The binder covers a helical surface where aromatic and small nonpolar side chains lie beside a stretch rich in acidic ones. The target is an RNA polymerase sigma factor 70 region 4 type 2 domain-containing protein from Candidatus Rhodoluna planktonica, and the binder is an 80-residue minibinder that meets it with two helices.

Target sequence: MDDARFVAIYREHSIKMSAFISRRAEMSDVEDLVADAFEIAWRKRNQAPVDNELGWLFTIANFVLANYQRKKMRRSRLLSLFSPEIAAPSAELVALKDFELAQAYRHLTSTEQQLIGLVYFDGLSVADAATVLKISPNAASIRLTRARAKLAAQLKGENQSQKIES

Starting binder: QKKKKKEERREDLKVMMEFLRKLMRRLRRKRDRIIKMGKESKKGGTSEEDQKRIRAALKKLERKLKRLKKMYKEIIKSFE

Folding the sequences together gives this model.
């Protein structure tokens, strides 16, 4: 990737990158994490695949986030001795928005949940989400279709199991 | 067409340079706070482990500043 192309990618996608990171990190850390991702991408810009630059960039962002989340989990264990609210993870807060949707979401596999998150909450294309998860675009498309079908079935299936007692 | 393309490149560069300058200013302030914390820790009898953490944080931060300064200079040079 040449230098003019790199700077153009930053201009075009830095906002999407910030939004992606902001859903997975504390607000005060977002700008630093974006900078970490773009600094790594700059150093490795000659390794960027010519046909998948954006997917490659988001793979770097996901690596930065994974490292950040591991460090934060270690600190959270210590802080739970002093502040239980920090130990009450955001997963419970997400589930409070819509009980039926949260239940349907829990029936998805980990890969299905990640695909739903990357595509619908983060606004990535199916191809870019596939790159982040290290699966083929075709496999990502199939799994996303299955995930949507599972969500639709769970949201319509109010007669599931709760009525079998009679 | 040529003039429009040159203007886009100049605007792209301006946005990137402003981001790098803002980030380096923020990291310098963070460095200055850690240095101040290190001086106060020596006065307050802070543990050797905490002083080691402060030194490690400074070293990591200075490496990051050095890399960003290098990136800044390289990008400017390629747009000469």
């Amino acid at each position: 990737m040449d230098d003019a192309r790199f700077v153009a990618i930053y201009r075009e996608h830095s906002i999407k990158m910030s939004a992606f990171i902001s859903r997975r990190a504390e607000m005060s850390d977002v700008e630093d994490l974006v900078a970490d991702a773009f600094e790594i991408a700059w150093r490795k810009r000659n390794q960027a695949p010519v046909d998948n630059e954006l997917g490659w960039l988001f793979t770097i962002a996901n690596f930065v986030l994974a490292n950040y989340q591991r460090k934060k989990m270690r600190r959270s264990r210590l802080l739970s001795l002093f502040s239980p609210e920090i130990a009450a993870p955001s997963a419970e807060l997400v589930a409070l928005k819509d009980f039926e949707l949260a239940q349907a979401y829990r029936h998805l596999t980990s890969t299905e949940q990640q695909l739903i998150g990357l595509v619908y909450f983060d606004g990535l294309s199916v191809a870019d989400a596939a790159t982040v998860l290290k699966i083929s675009p075709n496999a990502a498309s199939i799994r996303l279709t299955r995930a949507r079908a599972k969500l639709a079935a769970q949201l319509k299936g109010e007669n599931q199991s709760q009525k079998i007692e009679s | 067409q040529k003039k429009k393309k040159k203007e886009e490149r100049r605007e792209d560069l301006k946005v990137m340079m402003e981001f790098l300058r803002k980030l380096m200013r923020r990291l310098r302030r963070k460095r200055d706070r850690i240095i101040k914390m290190g001086k106060e820790s020596k006065k307050g009898g802070t543990s050797e482990e905490d002083q080691k953490r402060i030194r490690a944080a400074l070293k990591k931060l200075e490496r990051k500043l050095k890399r960003l300064k290098k990136m800044y200079k390289e990008i400017i040079k390629s747009f000469e």

All structures and binding effects here are computed rather than measured, so they may be mistaken. Each step mutates the template, meaning the best binder so far.

## Step 1: Position 12

Q: On binder helix 1, D12 rests against target V7, A8 and R11, forming a salt bridge with R11. What does D12→K do?

A: It ranks worse and is dropped. No reliable pose emerges, but lysine probably turns the attraction to R11 into repulsion.

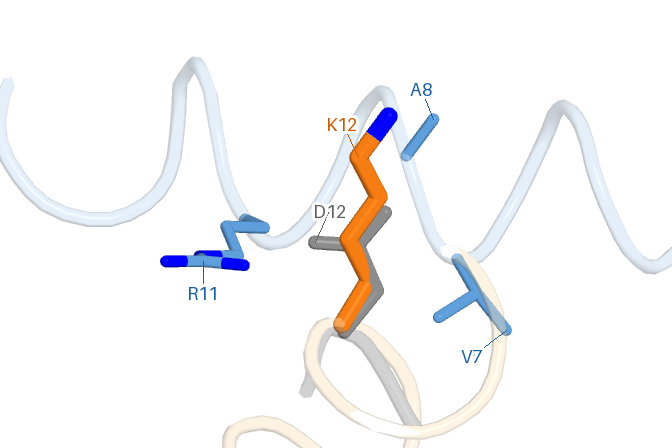
D12→K near target V7, A8 and R11, with the old side chain gray, the new one orange and target residues blue. These views use one predicted model apiece and draw its polar contacts as dashes; the text follows the consensus of the predictions, so the two can differ.

## Step 2: Positions 12 and 19

Q: What about D12→N/F19→H, which replaces that same aspartate and a phenylalanine lying against target Y10 and A35?

A: The pair comes out ahead in the prediction and becomes the template. N12 hydrogen-bonds to target R11, and H19 to Y10. Either bond could account for the gain, and a salt bridge at position 12 appears dispensable.

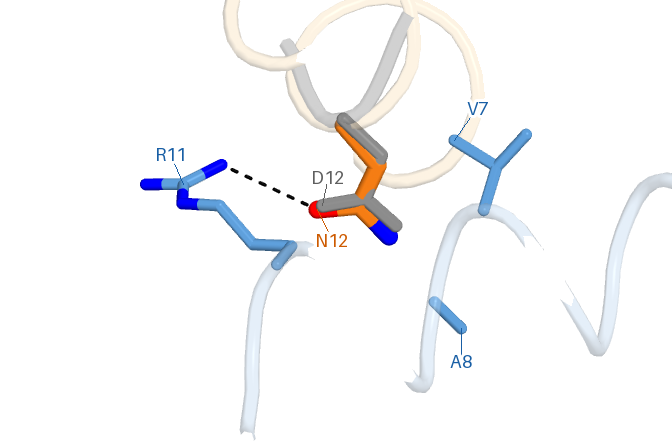
D12→N beside target V7, A8 and R11.

## Step 3: Position 68

Q: On helix 2, L68 leans on target E39. How does L68→Q fare?

A: It is predicted to strengthen binding and is kept. Glutamine retains the E39 contact and adds a hydrogen bond to the backbone of target A35, a plausible advantage in this template.

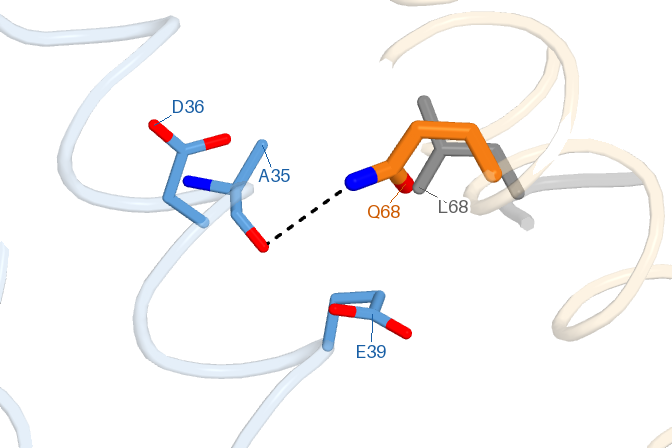
L68→Q among target A35, D36 and E39.

## Step 4: Positions 30 and 78

Q: Binder K30 only grazes target D32, while S78 hydrogen-bonds to target D3. What follows from K30→E/S78→P?

A: The variant ranks far worse, so the template stands. Its placement is uncertain. Glutamate may be repelled by D32, while proline removes a hydroxyl and may distort the end of helix 2.

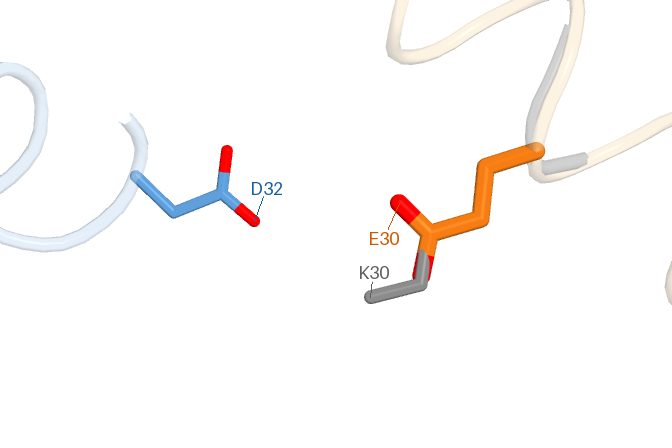
K30→E near target D32, with the variant laid onto the template's pose.

## Step 5: Positions 19 and 64

Q: Binder H19 hydrogen-bonds to target Y10, and K64 forms a salt bridge with target D36. What is the effect of H19→V/K64→R?

A: The pair falls far behind in the prediction and is discarded, yielding no dependable pose. Valine cannot make histidine's hydrogen bond, though this step alone cannot separate the mutations.

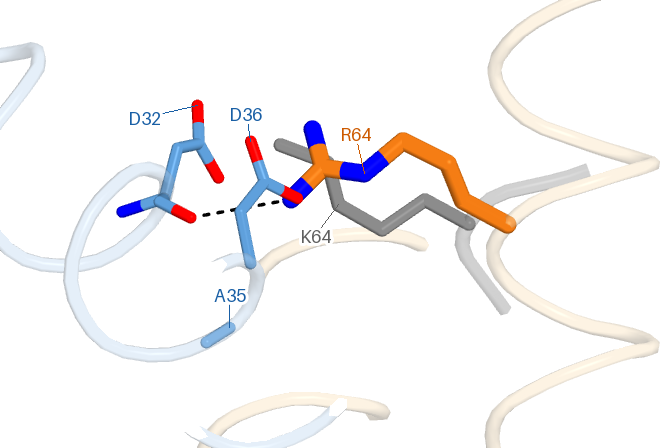
K64→R near target D32, A35 and D36.

## Step 6: Positions 68 and 75

Q: Binder Q68 touches target E39 and bonds to the A35 backbone, while I75 sits against target W42. How does Q68→N/I75→M compare?

A: It is predicted to destabilize the complex greatly and is not kept. Without a trustworthy pose, the reasons are tentative: asparagine may be too short to reach A35, or flexible methionine may fit W42 less well.

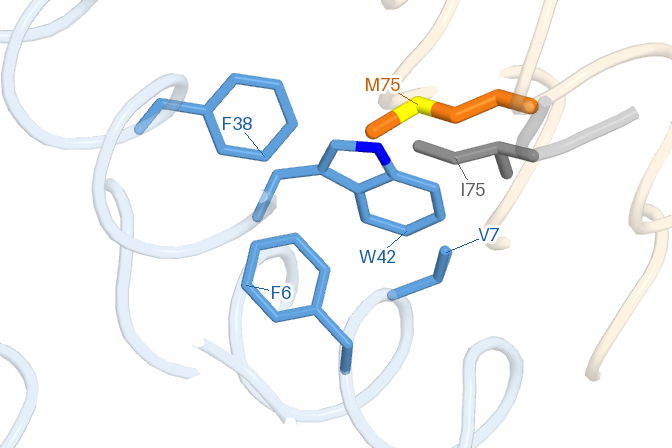
I75→M beside target F6, V7, F38 and W42.

## Step 7: Positions 68 and 71

Q: Q68→R/M71→V replaces that same glutamine and a methionine touching target F6, E39 and W42. What happens?

A: The design ranks far worse, leaving the template unchanged. R68 forms salt bridges with target D32 and D36, but the backbone hydrogen bond disappears and V71 falls short of F6. The new charge pairs apparently cannot offset the losses.

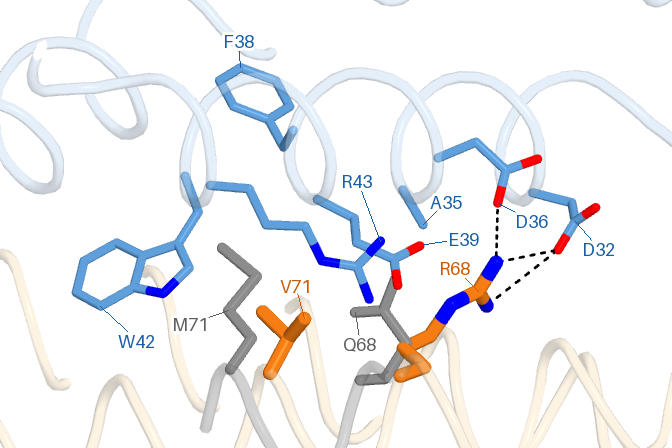
Q68→R/M71→V with target D32, A35, D36, E39 and W42.

## Step 8: Position 64

Q: What does K64→R do alone, replacing the lysine paired with target D36?

A: It is predicted to stabilize the complex and joins the template. Arginine bridges both D32 and D36 of the target, probably because its broad charged group can span them. This points to H19→V as the likely liability in step 5.

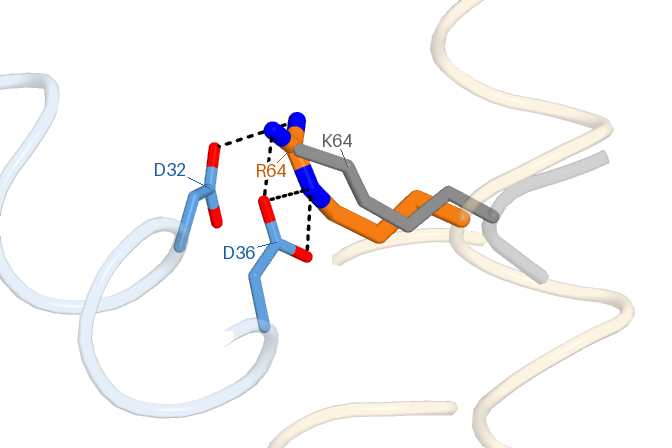
K64→R with target D32 and D36.

## Step 9: Positions 16 and 64

Q: Binder M16 nestles against target F6, V7 and Y10, and R64 pairs with target D32 and D36. Where does M16→S/R64→P land?

A: It comes out far behind in the prediction and is set aside. No pose is convincing. Serine probably leaves the nonpolar patch uncovered, while proline removes a charge and may kink helix 2.

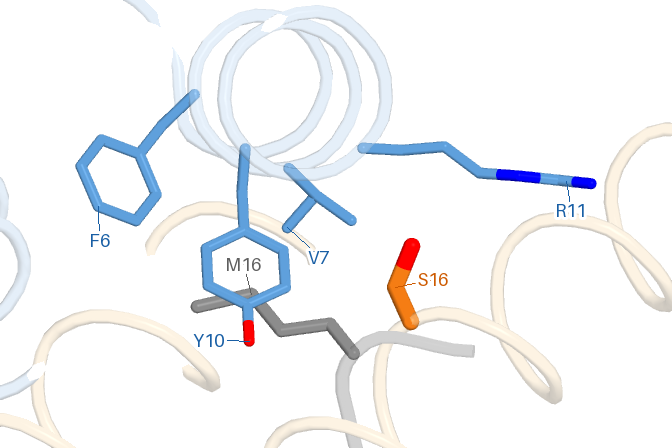
M16→S near target F6, V7, Y10 and R11, with the variant superimposed on the template's pose.

## Step 10: Positions 23, 60 and 71

Q: Binder L23 touches target E31 and A35, K60 has no consistent partner, and M71 now touches target E39 and W42. What comes of L23→S/K60→D/M71→F?

A: The trio ranks better and is carried forward. S23 hydrogen-bonds to target D32, D60 forms salt bridges with target K71 and R74, and F71 contacts target F6, F38, E39 and W42. Each seems suited to its surroundings, so none can take sole credit.

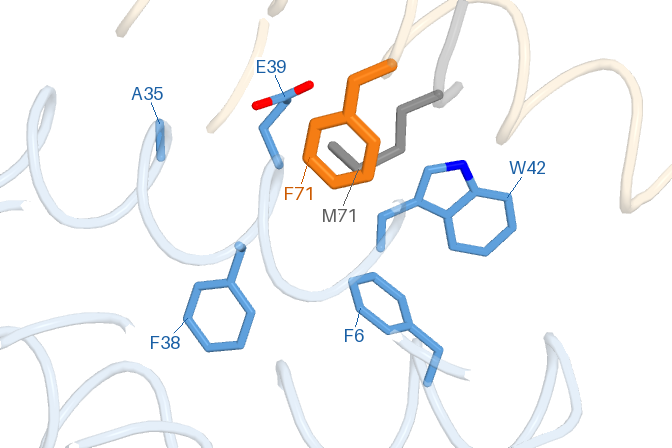
M71→F among target F6, F38, E39 and W42.

## Step 11: Position 60

Q: With binder D60 bridging target K71 and R74, what does D60→R do?

A: It is predicted to weaken binding sharply, so D60 stays. Both salt bridges vanish, and the arginine sits near the equally positive R74. This basic patch appears to prefer an acidic partner.

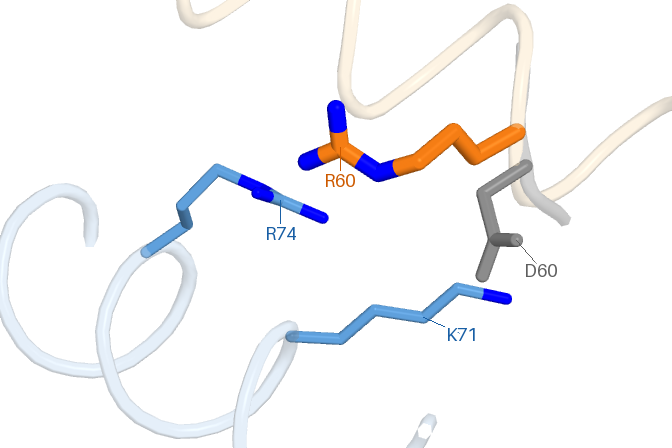
D60→R facing target K71 and R74.

## Step 12: Position 9

Q: Binder R9 lies against target A4. How does R9→L fare?

A: It ranks about the same, and the template keeps R9. Leucine reaches target V7 as well as A4, while binder D60 loses its bridge to target R74. The changes may cancel out.

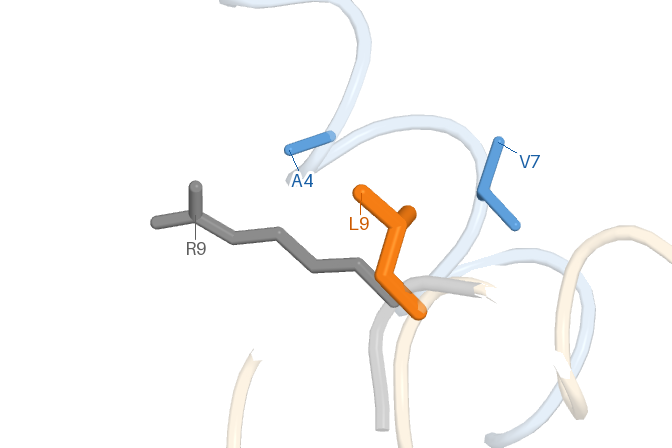
R9→L beside target A4 and V7.

## Step 13: Position 56

Q: Binder A56 touches target R74. What is the result of A56→T?

A: The prediction is essentially level, and A56 remains. Threonine touches the same arginine, suggesting that its extra bulk and hydroxyl find little to do.

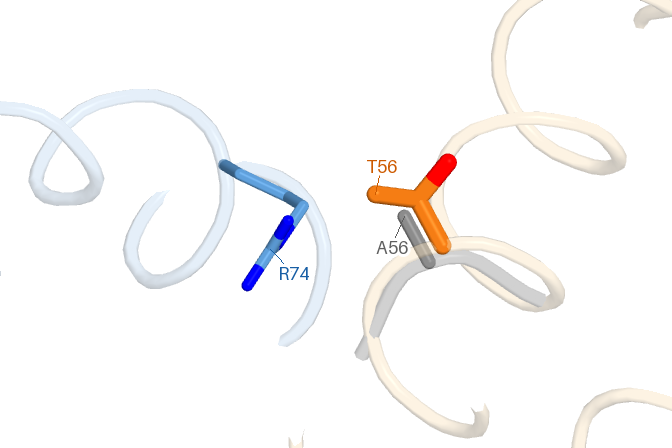
A56→T next to target R74.

## Step 14: Positions 16 and 68

Q: Binder M16 contacts target F6, V7 and Y10, and Q68 now hydrogen-bonds to target D36. What happens with M16→L/Q68→L?

A: The pair comes out ahead in the prediction and becomes the template. L16 rests on target F6 and Y10, and L68 on A35 and E39. Binder V15 and I75 also gain contacts with target Y10 and V7, respectively, so nonpolar packing may improve overall. Although this reverses step 3, leucine may suit position 68 in the altered interface, or L16 may outweigh a cost there.

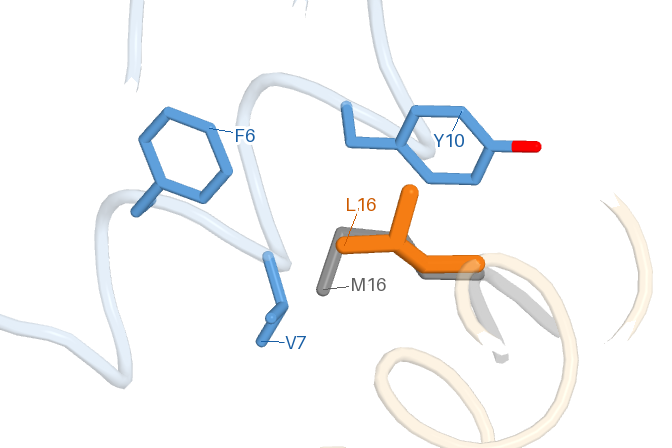
M16→L against target F6, V7 and Y10.

## Step 15: Positions 9 and 16

Q: Binder R9 touches target A4, and L16 touches target F6 and Y10. How does R9→E/L16→F compare?

A: It is predicted to weaken binding and is dropped. E9 scarcely reaches A4. F16 adds target V7, but binder N12, V15 and I75 each lose a contact. The ring may crowd its neighbours, or the glutamate may be responsible.

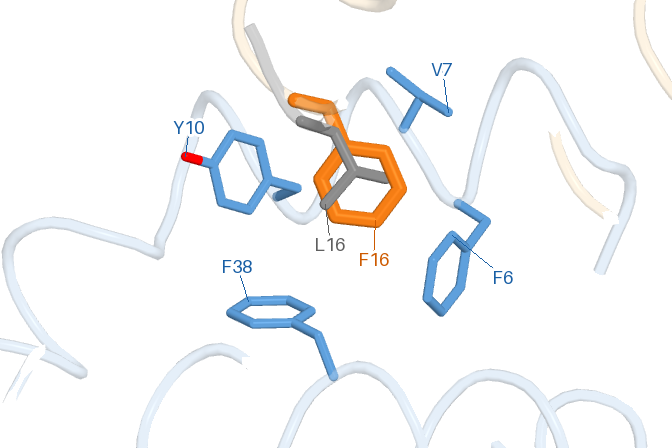
L16→F among target F6, V7, Y10 and F38.

## What the target wants from a binder

The best design is the template from step 14, which ranks far better than the start and has a confidently predicted interface. It carries D12→N/M16→L/F19→H/L23→S/K60→D/K64→R/M71→F.

Final binder: QKKKKKEERRENLKVLMEHLRKSMRRLRRKRDRIIKMGKESKKGGTSEEDQKRIRAALKDLERRLKRLKKFYKEIIKSFE

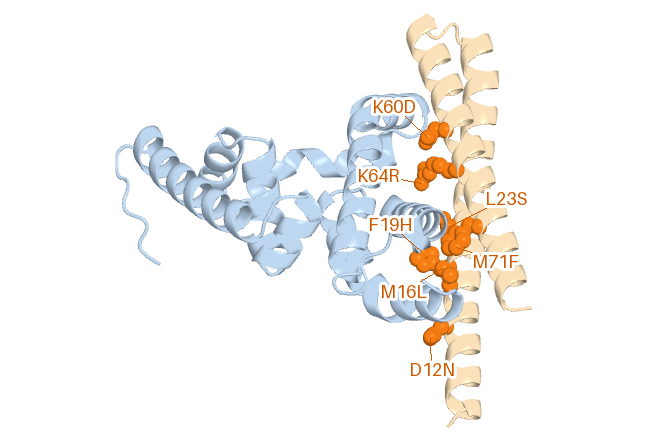
The final complex, with the target pale blue, the binder pale orange and side chains that differ from the start as orange spheres.

The predictions favor a nonpolar centre, with binder L16, F71, I75 and F79 covering the patch formed by target F6, V7, Y10, F38 and W42. Around it they favor hydrogen-bonding side chains: binder N12 for target R11, H19 for Y10 and E31, and S23 for D32. Position 68 takes leucine or glutamine, depending on context. Many of these choices arrive in combination, so their separate worth is uncertain.

The clearest single-mutation evidence concerns charge. The predictions favor arginine at binder position 64, facing target D32 and D36, and aspartate over arginine at 60, facing target K71 and R74. They disfavor positive charge at binder positions 12 and 60 and, less certainly, proline in helix 2 or smaller side chains such as serine at 16 and valine at 19 or 71.